Designing a minibinder against a putative plant glucosyltransferase

The starting design was a 69-residue minibinder whose β-strands lay against a putative anthocyanidin 3-O-glucoside 2''-O-glucosyltransferase from fabids, possibly just one domain of that protein. All structures here were modelled, and every effect on binding is an estimate that no experiment has checked.

Target sequence: MSDQTPHIALYTWFAMGHLTAYLHISNKLAERGHKISFLPLKTQSKLQHYNLHPHLITFIPLDVPRVDGLPLGTETTADIPLSLGSLLATAMDLTRPQIEQYLLKLKPDFVFFDFSNWLPDLLRQLGN

Starting design: FSKGNLEIEVVKQTSPDAYAEEVNGVFEFHLGSGPIFISDDDDGDLIIRVADPDDPDDIVFKLRIRNIN

The two are predicted to dock like this:
């Protein structure tokens, strides 16, 4: 088995523009042979339509935690008025335990992310 | 930044919102909040450019990604 093909994880803000950009990056990396864990939200089946490399790109769906004032079933900025964006940001921060479990399991070599300023701290906590 | 057959070079960084670092053996790339442009260059390297959120002509973070070996 060759260690020449590292594993890459991608985790981005819950906006369709960000999600589609990160999936495009995932496709370009998979095109070059790399193994990808893409962490979208649970009900974004339309994003599977854009996965050009299903043998290399694994979708790992996240559950959006409940936040008071955020409508049930909200997953992206497209589901809510702009005024509720801070509640969605709170919901994203609350995915931290799910991300922790996936990082422990997946042990990626590279991570592409934005928004979640707690991710470096989480990696420090898990690094032994 | 390289591991296995993957090399990622930070070509440009002029905003603290976008950065690269190594944390406990993991190379992490925070791409920031601006528009992301993805392309291949003439050599087939993958180019990721991130613009200032207020000025799409001002690239503040650029990565060059290539396979090695």

The binder's fourth strand and the loop after it paired with a target strand, with F27, F29 and L31 making backbone hydrogen bonds to target D109, V111 and F113. Around this seam, binder L6, I8 and F29 covered the target's F110 and F112, while V23, V26 and E28 met target L123. Further along the binder, I36, I38, L46, I48 and I65 rested against the target helix carrying Y22, I25 and L29. Salt bridges joined binder K3 to target D109, E21 to target R124, and D40 to target K28 and R32.

Each round mutated the binder in its best version so far, called the baseline.

Round 1. H30W replaced a fourth-strand histidine that touched target F113 and D114 and hydrogen-bonded to the backbone of F115. The binder with H30W was predicted to bind about as avidly as the baseline, so the mutation was not kept. The tryptophan spread along target F113 through N117 but lacked the hydrogen bond, and the added surface may only have made up for that loss.

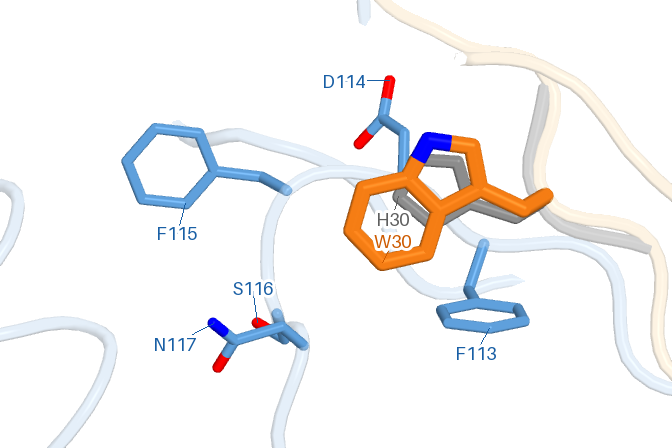
H30W beside target F113, D114, F115, S116 and N117, with the old side chain in gray, the new one in orange and target residues in blue. Each close-up shows one of several predicted models, with close polar atoms joined by dashes; the description keeps to bonds found in a majority of the models.

Round 2. G44D added a side chain in the sixth strand, where the glycine backbone hydrogen-bonded to target R32. Predicted binding held steady versus the baseline, and glycine stayed. The aspartate kept that bond and formed a salt bridge with R32, while binder I65 reached target F112. Because R32 already paired with binder D40, another acid probably had little to add.

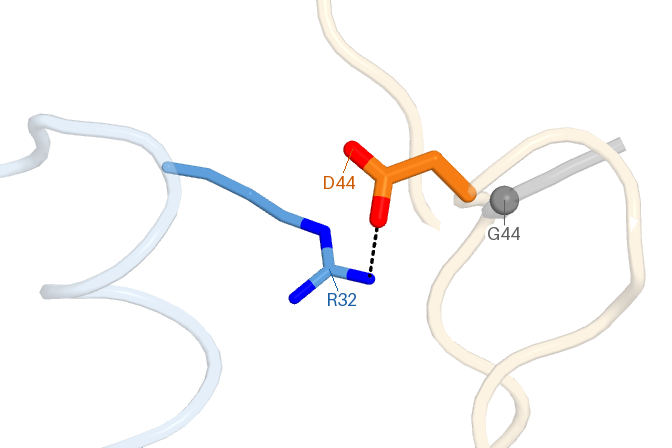
G44D next to target R32.

Round 3. I38V shortened a fifth-strand residue that leaned on target A21, H24 and I25. After I38V, the binder was expected to bind much as before, and the baseline stood. Valine still met H24 and I25 but no longer A21, suggesting that the alanine contact mattered little.

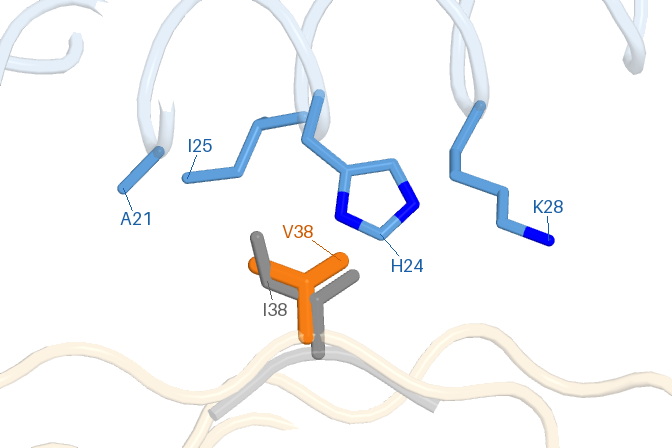
I38V with target A21, H24, I25 and K28.

Round 4. F27V removed a fourth-strand ring that lay against target F110, at a position whose backbone paired with target D109 and V111. The modelled binder bound about as avidly as the baseline, which was retained. Valine preserved the pairing and the F110 contact, although binder K3 lost its salt bridge to D109. The seam apparently did not need an aromatic ring here.

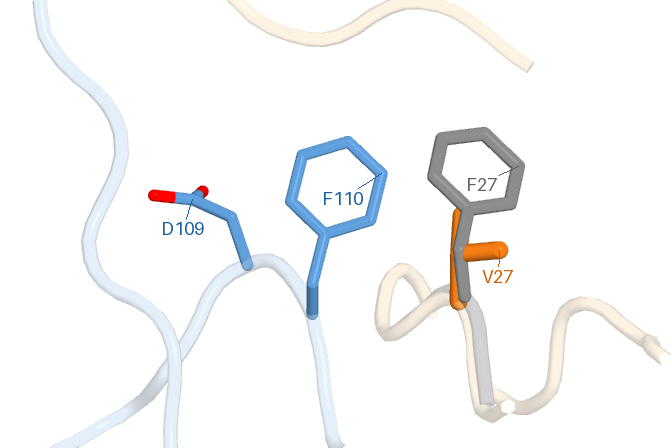
F27V beside target D109 and F110.

Round 5. N69Y changed the binder's C-terminal residue, which only grazed target Q4. Computed binding held steady, and the mutation was set aside. The tyrosine found no lasting partner, and binder I38 slipped off target A21. This end of the chain was probably too peripheral to matter.

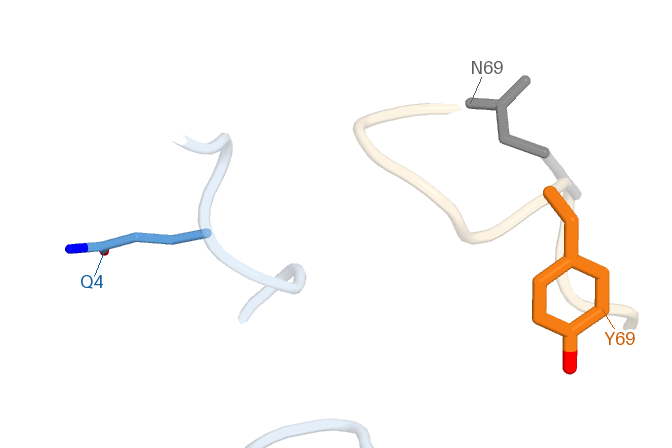
N69Y and target Q4.

Round 6. L6K put a charge in the second strand, where leucine nestled among target P6, I8, H34 and F110. After L6K, predicted binding was about as before, so leucine remained. Lysine lost target I8 but kept the rest and hydrogen-bonded to H34. Elsewhere, binder I65 gained target F112, while I36 and I38 left target A21. Lysine's long hydrocarbon stem may have stood in for much of the leucine.

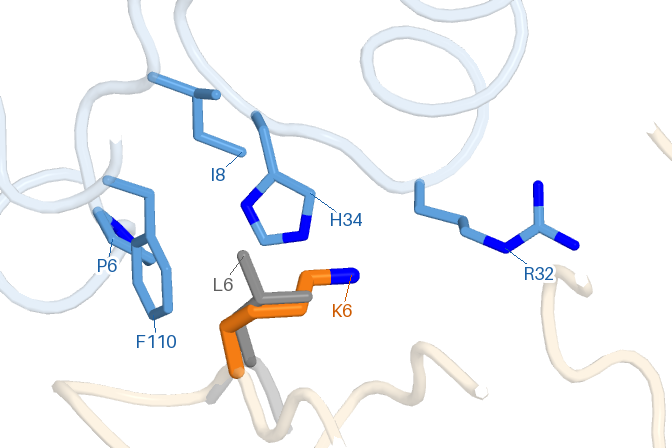
L6K among target P6, I8, R32, H34 and F110.

Round 7. L31R altered the loop residue that touched target Y22 and F112 and paired with the backbone of F113. The binder with L31R was expected to bind about as avidly as the baseline and was not carried forward. Arginine kept Y22 and the pairing but exchanged F112 for D114. Other contacts shifted: binder F1 and V26 replaced F29 against target F110, I65 reached target F112, and I36 left target A21 and Y22. These gains and losses plausibly cancelled.

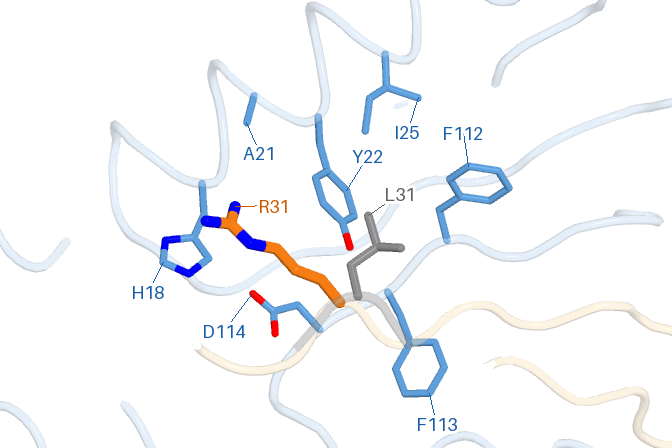
L31R with target H18, A21, Y22, I25, F112, F113 and D114.

Round 8. E28L replaced a fourth-strand glutamate lying against target F113, P120 and L123. Predicted binding improved, and this design became the baseline. Leucine contacted target V111, P120 and L123, and binder E21 also met P120. Meanwhile, binder N24 lost its hydrogen bond to the target R124 backbone, and I38 left target A21. The patch facing position 28 is nonpolar, so leucine probably covered it without the cost of stripping water from a charged group.

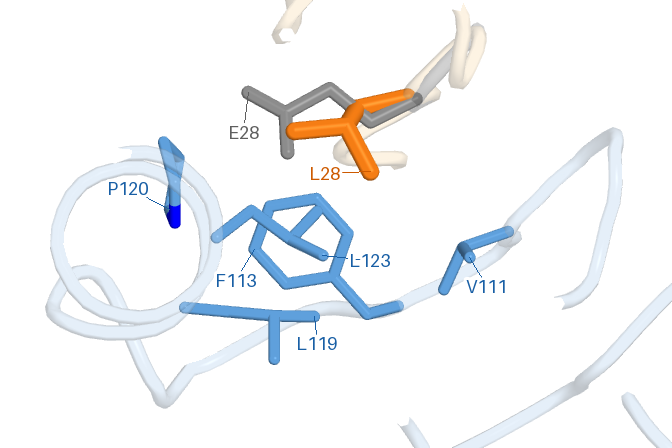
E28L among target V111, F113, L119, P120 and L123.

Round 9. I38V returned, now alongside L28, with the isoleucine touching only target H24 and I25. After I38V, the binder was predicted to bind as before, and isoleucine stayed. Valine made the same contacts, so the extra methyl group again seemed dispensable.

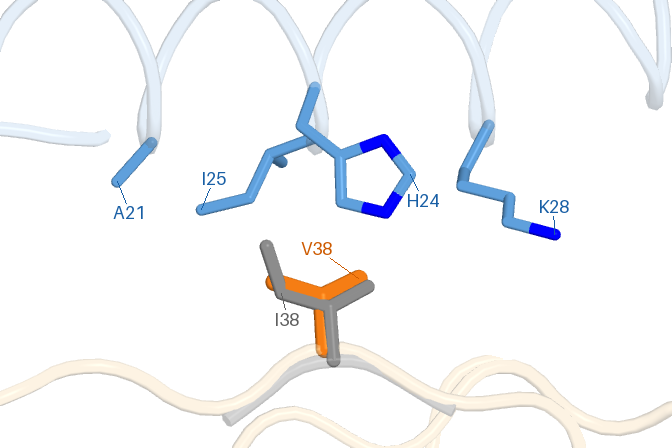
I38V beside target A21, H24, I25 and K28.

Round 10. L31M exchanged the loop leucine against target Y22 and F112 for a more flexible nonpolar residue. The binder with L31M was computed to bind about as avidly as the baseline, which stood. Methionine reproduced those contacts and the backbone pairing with target F113, though binder H30 lost its hydrogen bond to target F115. Taken with L31R, this suggested that the position tolerated different long side chains while its backbone stayed paired.

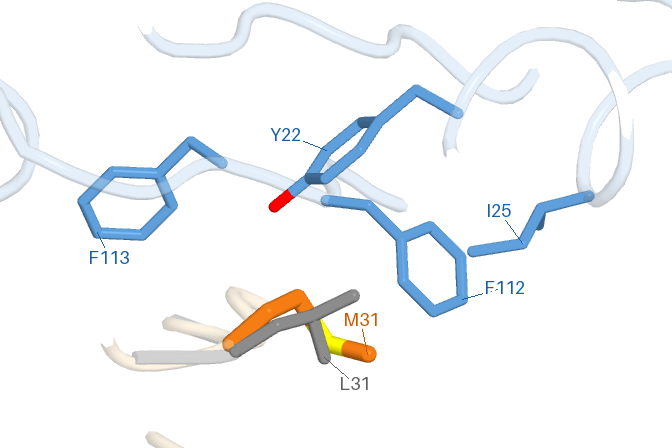
L31M with target Y22, I25, F112 and F113.

Round 11. I8L moved the branch point of a second-strand side chain that touched target F110 and F112. Modelled binding held steady, and the mutation was dropped. Leucine met the same rings, which probably responded more to nonpolar bulk than to its exact shape.

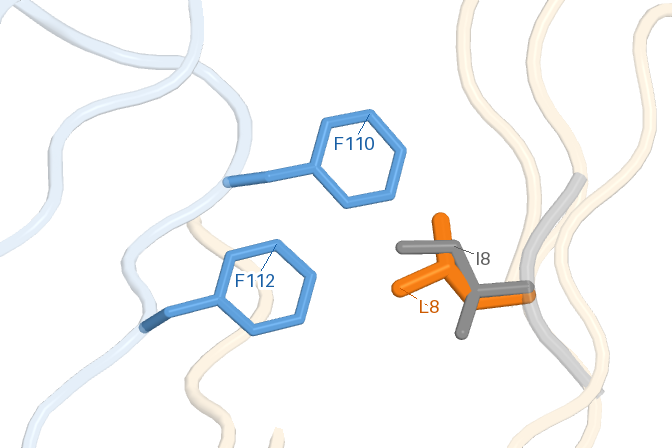
Binder mutation I8L beside target F110 and F112.

Round 12. E21D shortened a third-strand acid that touched target P120 and formed a salt bridge with R124. After E21D, the binder was expected to bind much as before, and glutamate was retained. Aspartate lost those interactions and only brushed R124. The bridge was apparently worth little, as is common where water competes for the charges.

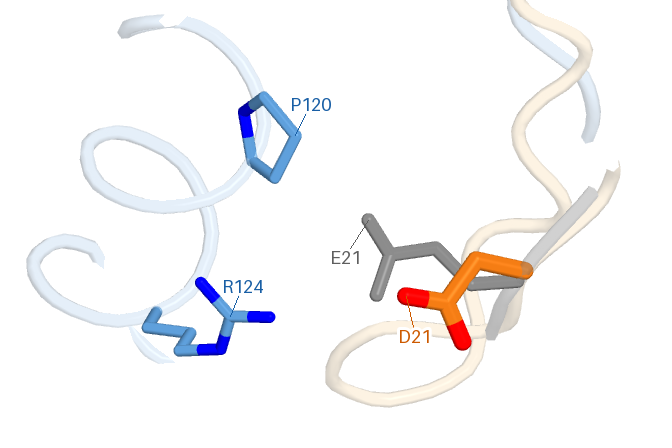
E21D near target P120 and R124.

Round 13. N67W enlarged a seventh-strand residue that hydrogen-bonded to target H34 and the backbone of R32. The binder with N67W was predicted to bind about as avidly as the baseline, so asparagine stayed. Tryptophan lay across target L29, R32 and H34, keeping only the hydrogen bond to H34. Binder D40 lost its bridge to target R32 and L46 lost target L29, so the ring may have gained contact at its neighbours' expense.

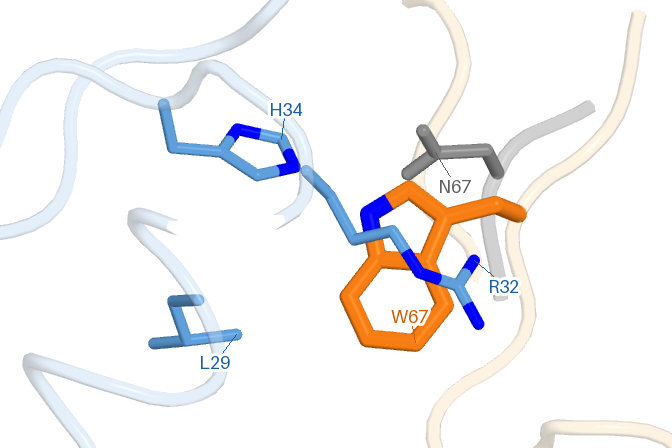
N67W with target L29, R32 and H34.

Round 14. L6N placed a small polar residue where leucine touched target P6, I8, H34 and F110. Computed binding held steady, leaving the baseline unchanged. Asparagine gave up target I8 and F110 and hydrogen-bonded to H34, while binder N67 lost its own bond to that histidine. Binder V23 gained target P120 and L46 gained target R32. As with L6K, a polar contact and small adjustments elsewhere may have offset the lost packing.

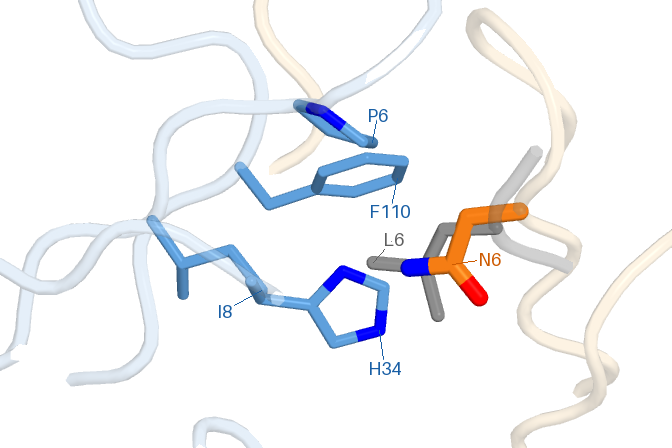
L6N among target P6, I8, H34 and F110.

Round 15. H30N replaced the histidine that, in this baseline, touched target F113 and D114 and hydrogen-bonded to N117 and the backbone of F115. After H30N, the binder was predicted to bind more tightly, and the mutation joined E28L in the baseline. Asparagine kept only the F113 contact and the N117 bond, so the contacts alone did not explain the gain. A compact polar residue may have fitted more easily than histidine or tryptophan, although tryptophan was tried on an earlier baseline.

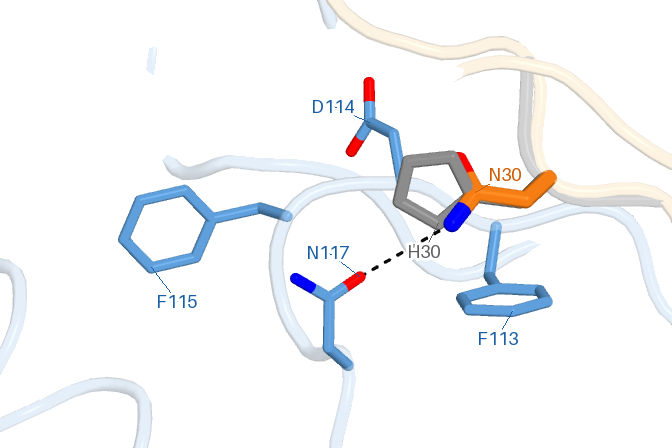
H30N beside target F113, D114, F115 and N117.

Round 16. F27R introduced a positive charge where phenylalanine touched target F110 and paired with the backbone of D109 and V111. The binder with F27R was expected to bind more avidly than the baseline, and the mutation was kept. Arginine made the same contacts. Binder V26 gained target V111 and I65 gained target F112, while N5 lost its backbone pairing with target Q4 and F29 left target F110. Since valine had made no clear difference, removing the ring was probably not enough. Attraction to the acidic D109 may have helped, though the arginine formed no salt bridge in the model.

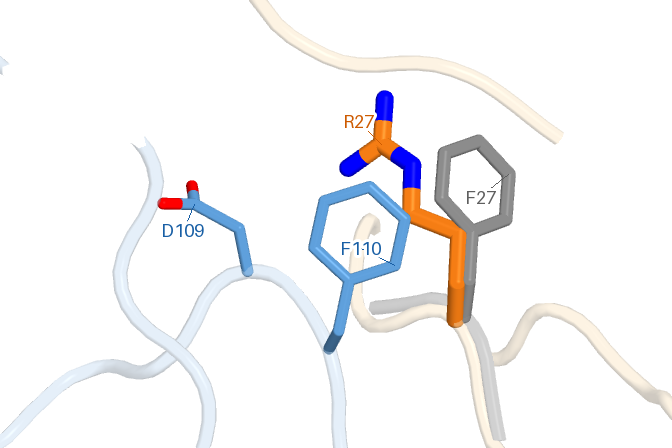
F27R beside target D109 and F110.

The best design overall carried E28L, H30N and F27R. It was predicted to bind far better than the starting design, and its interface was modelled with confidence.

Final design: FSKGNLEIEVVKQTSPDAYAEEVNGVRLFNLGSGPIFISDDDDGDLIIRVADPDDPDDIVFKLRIRNIN

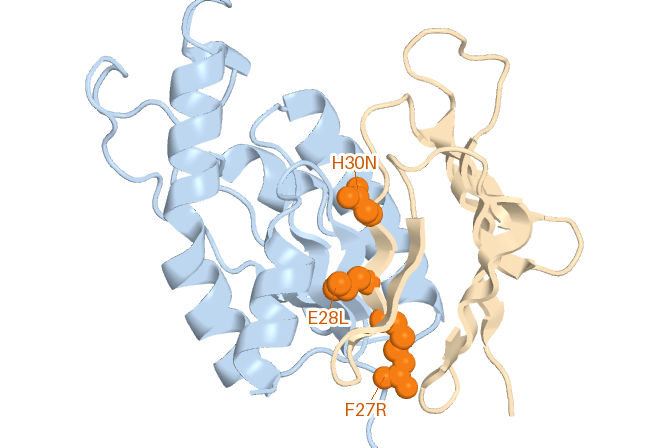
The final complex, with the target in pale blue, the binder in pale orange and the side chains changed by F27R, E28L and H30N as orange spheres.

The predictions favored a binder that paired the backbone of positions 27, 29 and 31 with target D109, V111 and F113 and flanked that seam with nonpolar side chains. Binder L6, I8, F29, L31 and I65 covered the area around target F110 and F112, while I36, I38, L46 and I48 lined the target helix from Y22 to L29. Binder D40, G44 and N67 supplied polar contacts around target K28, R32 and H34.

The clearest preferences lay on the binder's pairing strand: a nonpolar leucine at 28 facing target V111, F113, P120 and L123, a small polar asparagine at 30 near target N117, and an arginine at 27 beside target D109 and F110. Binder positions 6, 8, 31 and 38 tolerated the alternatives tried. The main thing to avoid appeared to be an acid against the nonpolar patch at position 28. Adding large aromatic residues at binder positions 30, 67 or 69, or another salt bridge to target R32, brought no predicted benefit.